Reading an antibody interface on a Haladaptatus DUF7344 protein

The surface this binder covers is largely helical: a stretch near the target's N-terminus, the end of another helix with the loop that follows it, and a helix near the C-terminus. The target is a DUF7344 domain-containing protein from Haladaptatus, possibly just one domain of it, and the binder is an antibody Fv. All structures and outcomes here come from model predictions, and none has been measured.

Target sequence: MVQSESIRLDAVFNILSDGERRRVMNHLTNASDGTATLEELATLGNDSAGSEVRLRHIHLPRLDAAKLIEYDARTETIRYHDSPLLENILDCCLESDPAL

Starting binder: VH: QVQLVQSGGEVKKPGASVKVSCKASGYTFIDFPISWVRQAPGQGLEWMGWILPALGKTNYEQKFQGRVTMTTDTSTGTAYMELRSLTSDDTAVYYCARQVPAPPGRTGRHVMDVWGQGTTVTVSS VL: DIQLTQSPDSLAVSLGERATINCKSSQSLFDSKRQKNALAWYQQKPGQPPKLLIYWASSRESGVPDRFSGSGSGTDFTLTISSLQAEDVAVYYCQQSLGGHITFGGGTKVDIK

In silico complex, binder last:
């Protein structure tokens, strides 16, 4: 595996190392237009208020830095940027993950 | 354009091994699994397994577990399938195929959208 | 272990007439997460690799003519060629991907009568 591919793979695993981020990415990759609101993402788990805080301050910034999403703070809308590598890892390896 | 080009046909004796290559071009090789499917003369399609090049993770059909090894060379974009302890029942055309989630979803159940041309392996005494 | 049984093994159909191919699964192919059935259809012309026609039971792959349609749910699925053309002479295979392993039906050969 060439160095750039290894860096891409490490980035995907860093993103997928957290259960909330896996749940967010599973939602976005299954959404037909690849979009969701912060409210929609916050309600995916058991703790909507806590989830919103972690999404705003931890998860969305990390997903944006990894170039997997675009966050519009004005509309509180998330747009997924297609990553076939992440998508196929979710499908082939993580389908039975309880966080999903 | 996405293309899978396979190595040439082979004639083998029982007990030998065969290693078929599948060179991918036109897409990012590590992003998608490669499936291997064979077809004996006059028979249907038989799925053998897949490999995800990014991880080297394999999923083999039970019938072939222990006899098949799937590998990749990510630097050349080439997938390999090795089948050991050949018998005449292994005479077939062997295909590689790119495996994708069925659209419009980005995840989901897999189909094979691009196929190699096939490699004929003949096992005869 | 999901088995797919196709019927008939072969059929001959006059040009312009309807061809109907059945695929029966040993288990439901309904994917509850995606609300669709994980069944695909392939066409294999003589001397060629298979070609994807239909996925999710009823969705046509890009470039596949309108005369090809898929239907069914659960365990019973059908591929219909509404008006058979000469270039449709082939063997047709169903494929499931719901289980951890992919399986194919035994194939249905379609010829011109």
């Amino acid at each position: 595996m060439v160095q750039s591919e290894s860096i891409r793979l490490d980035a995907v695993f860093n993103i997928l190392s957290d259960g909330e981020r896996r749940r967010v990415m599973n939602h976005l990759t299954n959404a037909s237009d690849g979009t969701a609101t912060l409210e929609e993402l916050a309600t995916l788990g058991n703790d909507s208020a806590g989830s919103e805080v972690r999404l705003r301050h931890i998860h969305l910034p990390r997903l944006d830095a990894a170039k997997l999403i675009e966050y519009d703070a004005r509309t509180e809308t998330i747009r997924y940027h297609d990553s076939p590598l992440l998508e196929n890892i979710l499908d082939c390896c993580l389908e039975s993950d309880p966080a999903l | 354009q996405v293309q899978l080009v396979q190595s040439g046909g082979e004639v083998k004796k029982p007990g030998a091994s065969v290693k078929v290559s599948c060179k991918a071009s036109g897409y990012t090789f590590i992003d998608f699994p490669i499936s291997w499917v064979r077809q004996a003369p006059g028979q249907g399609l038989e799925w053998m397994g897949w490999i995800l090049p990014a991880l080297g993770k394999t999923n083999y059909e039970q019938k072939f577990q222990g006899r098949v090894t799937m590998t990749t060379d990510t630097s050349t974009g080439t997938a390999y399938m090795e089948l050991r302890s050949l018998t005449s029942d292994d005479t077939a055309v062997y295909y590689c195929a790119r495996q994708v989630p069925a659209p419009p979803g980005r995840t989901g159940r897999h189909v094979m959208d691009v196929w190699g041309q096939g490699t004929t392996v003949t096992v005869s005494s | 272990d999901i088995q797919l049984t196709q019927s008939p093994d072969s059929l001959a159909v006059s040009l312009g007439e309807r061809a109907t191919i059945n695929c029966k699964s040993s288990q439901s192919l309904f994917d509850s997460k995606r609300q669709k059935n994980a069944l695909a259809w392939y066409q294999q012309k003589p001397g060629q690799p298979p070609k994807l026609l239909i996925y999710w039971a009823s969705s046509r792959e890009s470039g596949v003519p309108d005369r090809f349609s898929g239907s069914g749910s659960g365990t019973d699925f059908t591929l219909t060629i509404s008006s058979l053309q000469a270039e449709d002479v082939a063997v047709y295979y169903c494929q499931q991907s719901l289980g951890g392993h992919i399986t194919f039906g035994g194939g249905t050969k379609v010829d011109i009568k």

Numbering runs sequentially along each chain. Binder residues are marked VH or VL, and unmarked residues belong to the target. Each variant is compared with the parent, the best design so far.

Q: Does the VL K33L swap tend to improve or spoil predicted binding?

A: It seems to do neither, so the parent stays. In CDR-L1, VL Lys33 hydrogen-bonds to Asn26, whereas leucine has no polar tip and only grazes Asn30. That hydrogen bond appears dispensable.

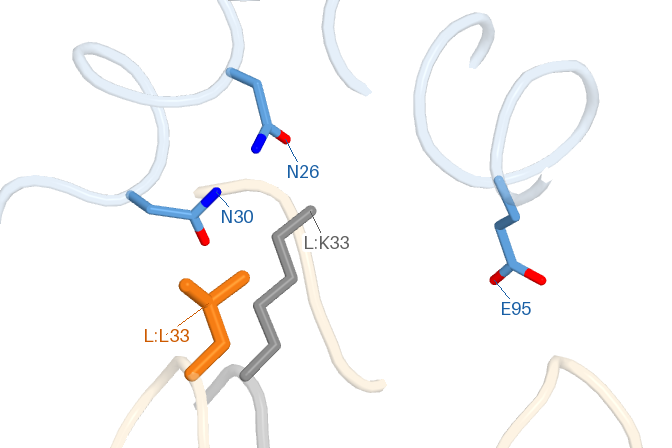
VL K33L near Asn26, Asn30 and Glu95, with the old side chain gray, the new one orange and target residues blue. The close-ups each come from a single predicted structure, whose polar contacts are dashed; a bond that most other predictions lack is treated as absent in the text.

Q: With VH L52I, VH R109V and VL R34D together, is the binder predicted to become less sticky?

A: Yes, far less, and no reliable pose emerges. In the parent, VH Leu52 in CDR-H2 rests on Asn88 and Ile89, VH Arg109 in CDR-H3 brushes Glu95, and VL Arg34 forms a salt bridge with Asp91. Removing two positive charges and adding a negative one beside an acidic patch could be costly, but no single swap can be blamed.

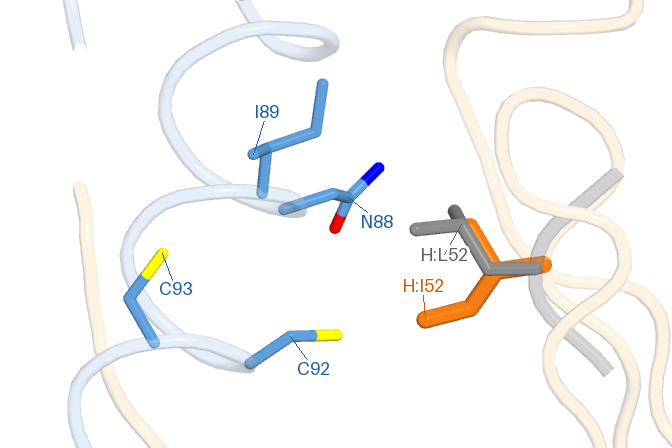
VH L52I with Asn88, Ile89, Cys92 and Cys93.

Q: Before VH F32W goes on the order sheet, does it hurt predicted binding?

A: No, it is essentially neutral, and the parent is kept. VH Phe32 in CDR-H1 lies against Pro84, and tryptophan does the same. Aromatic faces pair well with proline rings, and the larger ring apparently fits without adding anything.

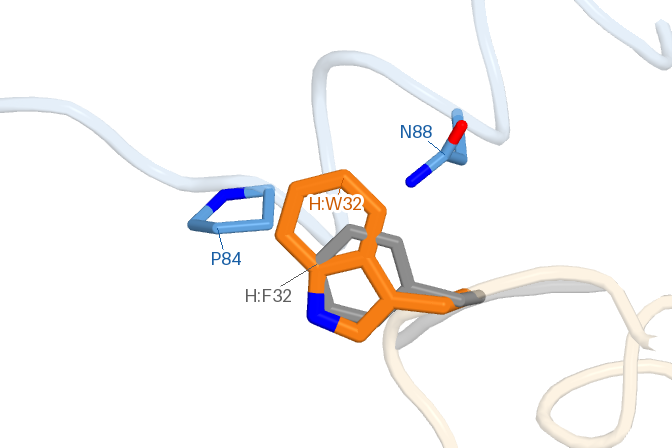
VH F32W beside Pro84 and Asn88.

Q: What would you expect from VH F32L?

A: Expect much weaker binding, and the model cannot place this variant with confidence. Leucine is hydrophobic too, but lacks the flat face that VH Phe32 presents to Pro84. Since tryptophan is tolerated, the position probably needs a broad aromatic ring.

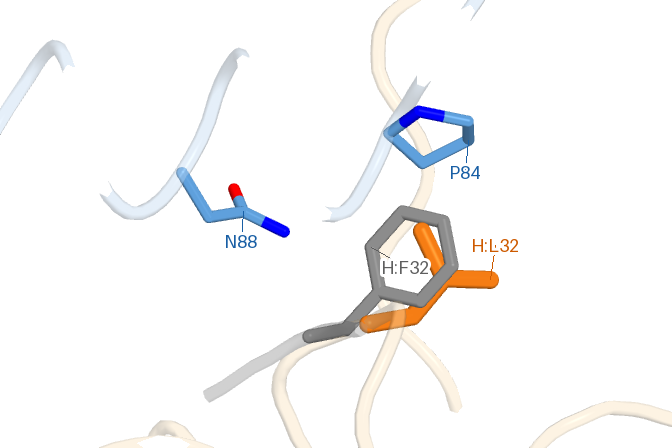
VH F32L beside Pro84 and Asn88.

Q: What is the predicted binding outcome of VH P104H?

A: An improvement, and this variant becomes the parent. VH Pro104 in CDR-H3 has no lasting contact with the target, while histidine lightly touches Ser32 and Asp82. Nearby, VH Arg106 stops packing against Thr29, Tyr80 and Glu87. Replacing a rigid proline may let the loop settle differently, though the contacts alone do not explain the gain.

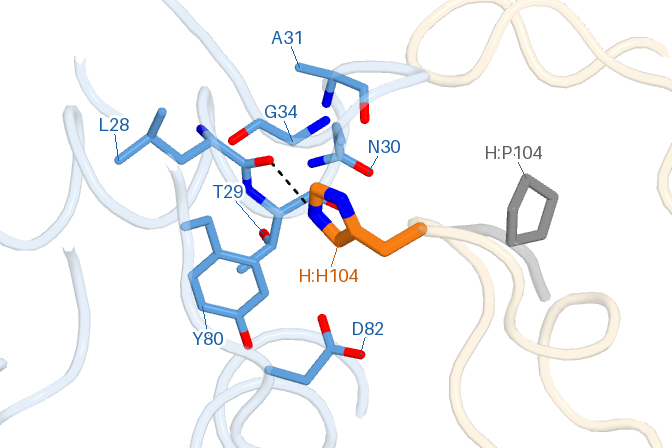
VH P104H near Thr29, Asn30, Gly34, Tyr80 and Asp82, with the old binder laid onto the new pose.

Q: Does the VH D31Q variant show enhanced predicted affinity over the parent?

A: No, it is greatly diminished, with no trustworthy pose. VH Asp31 in CDR-H1 forms a salt bridge with Arg8, packs against Leu85 and hydrogen-bonds to Asn88 through its backbone. Glutamine is longer and uncharged, so the loss may reflect charge, fit or both.

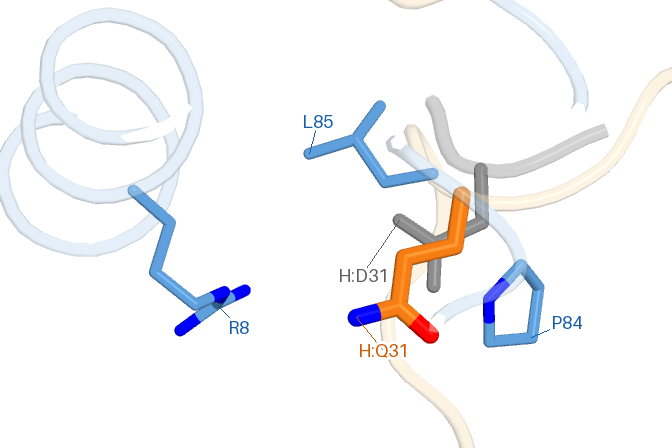
VH D31Q with Arg8, Pro84 and Leu85.

Q: Do VH D31S, VH L55Y and VH R109T together tend to improve or spoil predicted binding?

A: They spoil it badly, leaving the pose uncertain. Serine cannot supply the charge that VH Asp31 offers Arg8. Tyrosine adds bulk in CDR-H2, where VH Leu55 meets Leu9 and Phe13, and threonine removes the charge of VH Arg109, which skims Asp91 and Glu95. The previous variant makes position 31 a suspect, but any of the three could contribute.

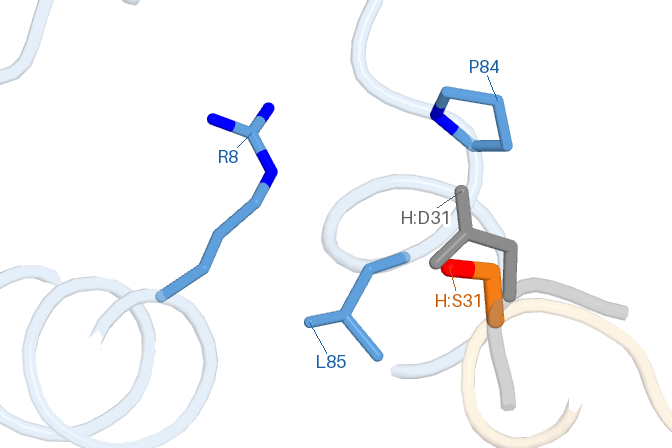
VH D31S with Arg8, Pro84 and Leu85.

Q: With VH L52P, does the modelled binder become less sticky?

A: Yes, much less, and it has no convincing pose. In this parent VH Leu52 sits against Asn88 and Cys92 on the C-terminal helix. Proline has less reach and constrains the backbone, so it may both forfeit that packing and distort CDR-H2.

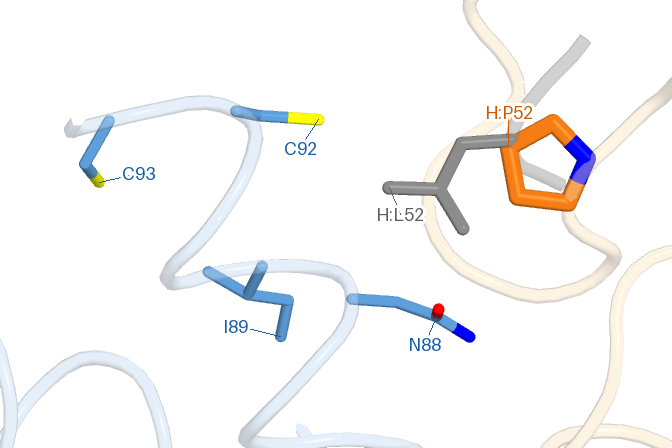
VH L52P with Asn88, Ile89, Cys92 and Cys93.

Q: Before ordering VH D31V, VH F32H and VL R34Y in one variant, should we expect them to hurt binding?

A: Yes, predicted binding suffers severely, and the model settles on no pose. Valine cannot keep the salt bridge from VH Asp31 to Arg8, and histidine offers Pro84 a smaller, more polar ring than VH Phe32. Tyrosine lacks the charge of VL Arg34, which here pairs with Asp91 and Glu95 and hydrogen-bonds to Asn30. These possible costs cannot be separated.

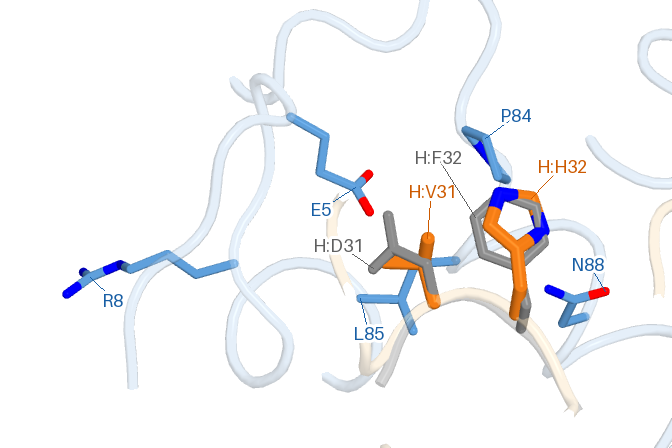
VH D31V and VH F32H with Glu5, Arg8, Pro84, Leu85 and Asn88.

Q: What would you expect if VH P101T were applied?

A: Expect stronger binding, probably, and the swap is carried forward. VH Pro101 in CDR-H3 packs against Asn88, whereas threonine only just reaches Glu87 and Asn88. VL Lys33 also loses its hydrogen bond to Asn26. These lighter contacts do not account for the gain, which might come from a less constrained loop.

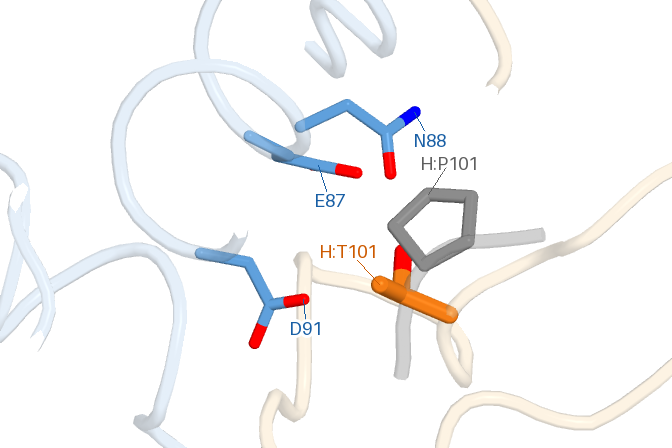
VH P101T near Glu87, Asn88 and Asp91.

Q: What is the computed binding outcome of VH T28R, VH L55V and VH M112W together?

A: An improvement, and all three pass into the new parent. In CDR-H1, VH Thr28 merely brushes Arg8, while the longer arginine packs on Ser6 and hydrogen-bonds to the backbone of Ile7. VH Val55 keeps leucine's contact with Phe13 but gives up Leu9. Position 112 in CDR-H3 makes no steady target contact before or after.

Elsewhere, VH Lys57 gains packing on Cys92, VH Ile30 leaves Glu5, and VH Asp31 loses both its Arg8 salt bridge and its Leu85 contact. The credit belongs to the set as a whole.

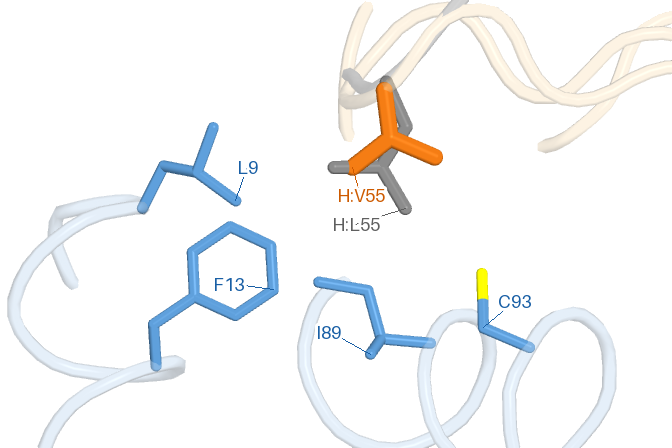
VH L55V with Leu9, Phe13, Ile89 and Cys93.

Q: Does VH D31N show enhanced predicted affinity over this parent?

A: No, it is diminished, so aspartate stays. Asparagine keeps the backbone hydrogen bond to Asn88 and adds packing on Leu85, but VH Arg28 loses Ser6 and Ile7, and VH His104 leaves Asp33. The two side chains are nearly the same shape, which suggests that the negative charge matters even without a direct salt bridge to Arg8.

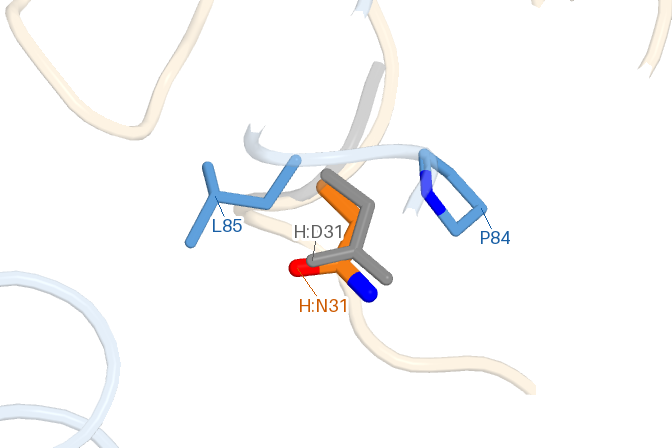
VH D31N beside Pro84 and Leu85.

Q: Do VH R28T, VH F32Y and VH H104P together tend to improve or spoil predicted binding?

A: They seem to do neither, and the parent stands. VH Thr28 trades arginine's hold on Ser6 and Ile7 for a light touch on Arg8, and VH Tyr32 still covers Pro84. VH Pro104 meets only Ser32, where histidine by now packs on Ser32, Asp33 and Gly34. Meanwhile VH Ile30 settles on Met1 and Glu5, and VH Asp31 regains Arg8. These gains may offset the losses, or histidine may matter less in this background.

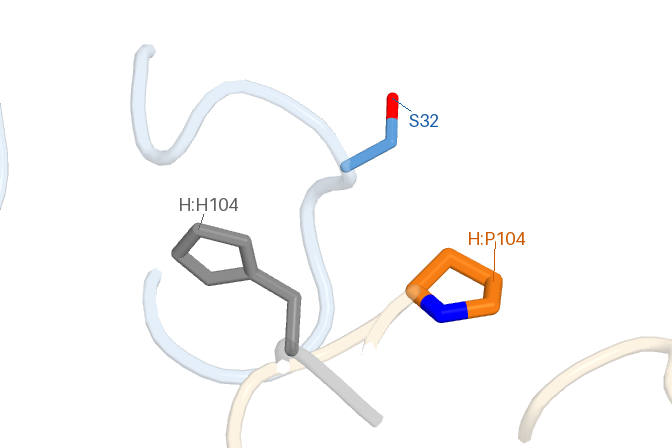
VH H104P beside Ser32, with the old binder laid onto the new pose.

Q: With VH D31L, is the binder expected to become less sticky?

A: Yes, far less. Like asparagine, leucine keeps the backbone bond to Asn88 and packs on Leu85, while VH Arg28 loses Ser6 and Ile7 and VH His104 loses Asp33. VH Arg106 gains a salt bridge to Asp91, without rescuing the variant. The position seems to favor a short, acidic side chain over extra hydrophobic packing.

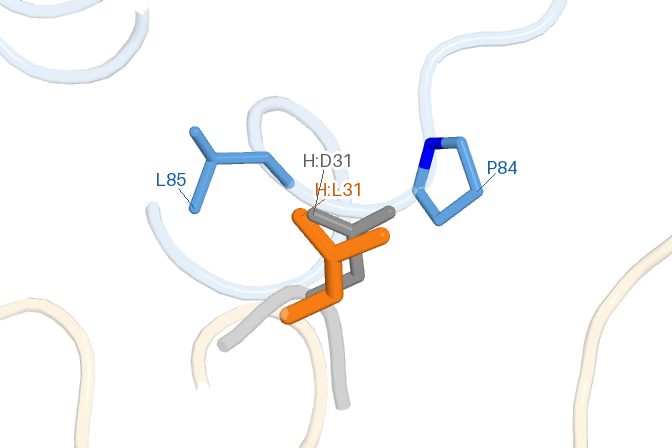
VH D31L beside Pro84 and Leu85.

Q: Before VH R28S goes on the order sheet, does it hurt predicted binding?

A: No, it is essentially neutral, and the parent is retained. Serine hydrogen-bonds to Arg8 in place of arginine's contacts with Ser6 and Ile7. VH Ile30 packs on Met1 and Glu5 and VH Asp31 recovers its Arg8 salt bridge, while VH Lys57 loses packing on Cys92 and VH His104 on Asp33. CDR-H1 apparently has two comparable ways to hold the target's N-terminus, so VH Arg28 is unlikely to explain the earlier triple gain by itself.

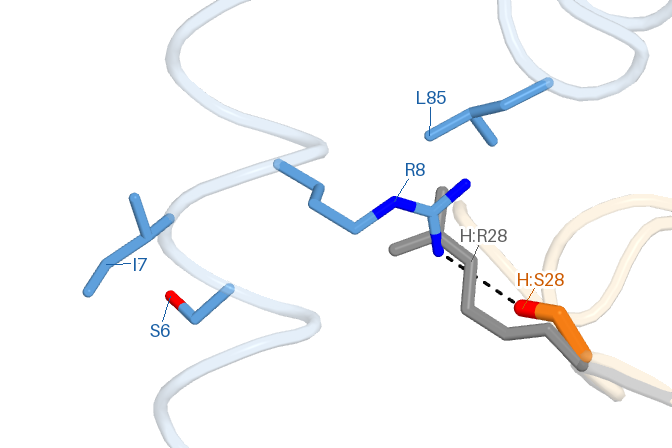
VH R28S with Ser6, Ile7, Arg8 and Leu85.

The best design overall carries VH T28R, L55V, P101T, P104H and M112W, with VL unchanged. It is predicted to bind far better than the start, and its modelled interface is confident.

Final binder: VH: QVQLVQSGGEVKKPGASVKVSCKASGYRFIDFPISWVRQAPGQGLEWMGWILPAVGKTNYEQKFQGRVTMTTDTSTGTAYMELRSLTSDDTAVYYCARQVTAPHGRTGRHVWDVWGQGTTVTVSS VL: DIQLTQSPDSLAVSLGERATINCKSSQSLFDSKRQKNALAWYQQKPGQPPKLLIYWASSRESGVPDRFSGSGSGTDFTLTISSLQAEDVAVYYCQQSLGGHITFGGGTKVDIK

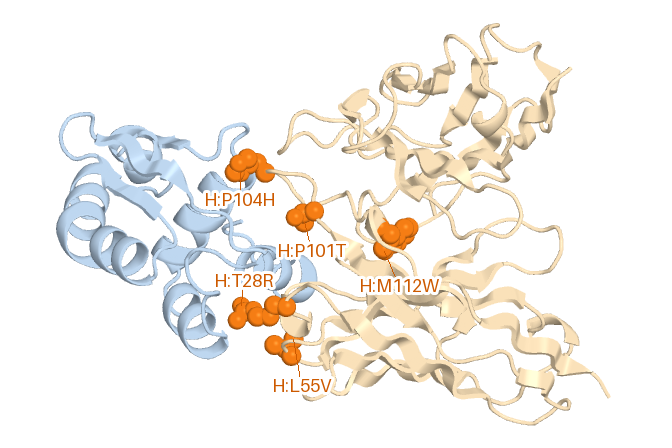
The whole final complex, target pale blue and binder pale orange, with side chains that differ from the start as orange spheres.

What does this target want? The predictions favor a firm hold on its C-terminal helix. That means aspartate at VH 31, with its backbone bonded to Asn88, a broad aromatic ring at VH 32 over Pro84, and leucine at VH 52 against Asn88, Ile89 and Cys92. VH Pro33, Trp50 and Lys57 line the same helix, and VH Arg106 spans Asn26, Thr29, Glu87 and Leu90, though none of these is varied here.

In CDR-H3 the predictions favor threonine over proline at VH 101 and, less consistently, histidine at VH 104 against the Ser32 to Gly34 loop. Valine serves at VH 55 beside Phe13, while VH 28 and VL 33 tolerate change.

The predictions argue against uncharged replacements at VH 31, leucine at VH 32 and proline at VH 52. Keeping VL Arg34 and VH Arg109 also looks prudent, although they are only ever replaced alongside other swaps.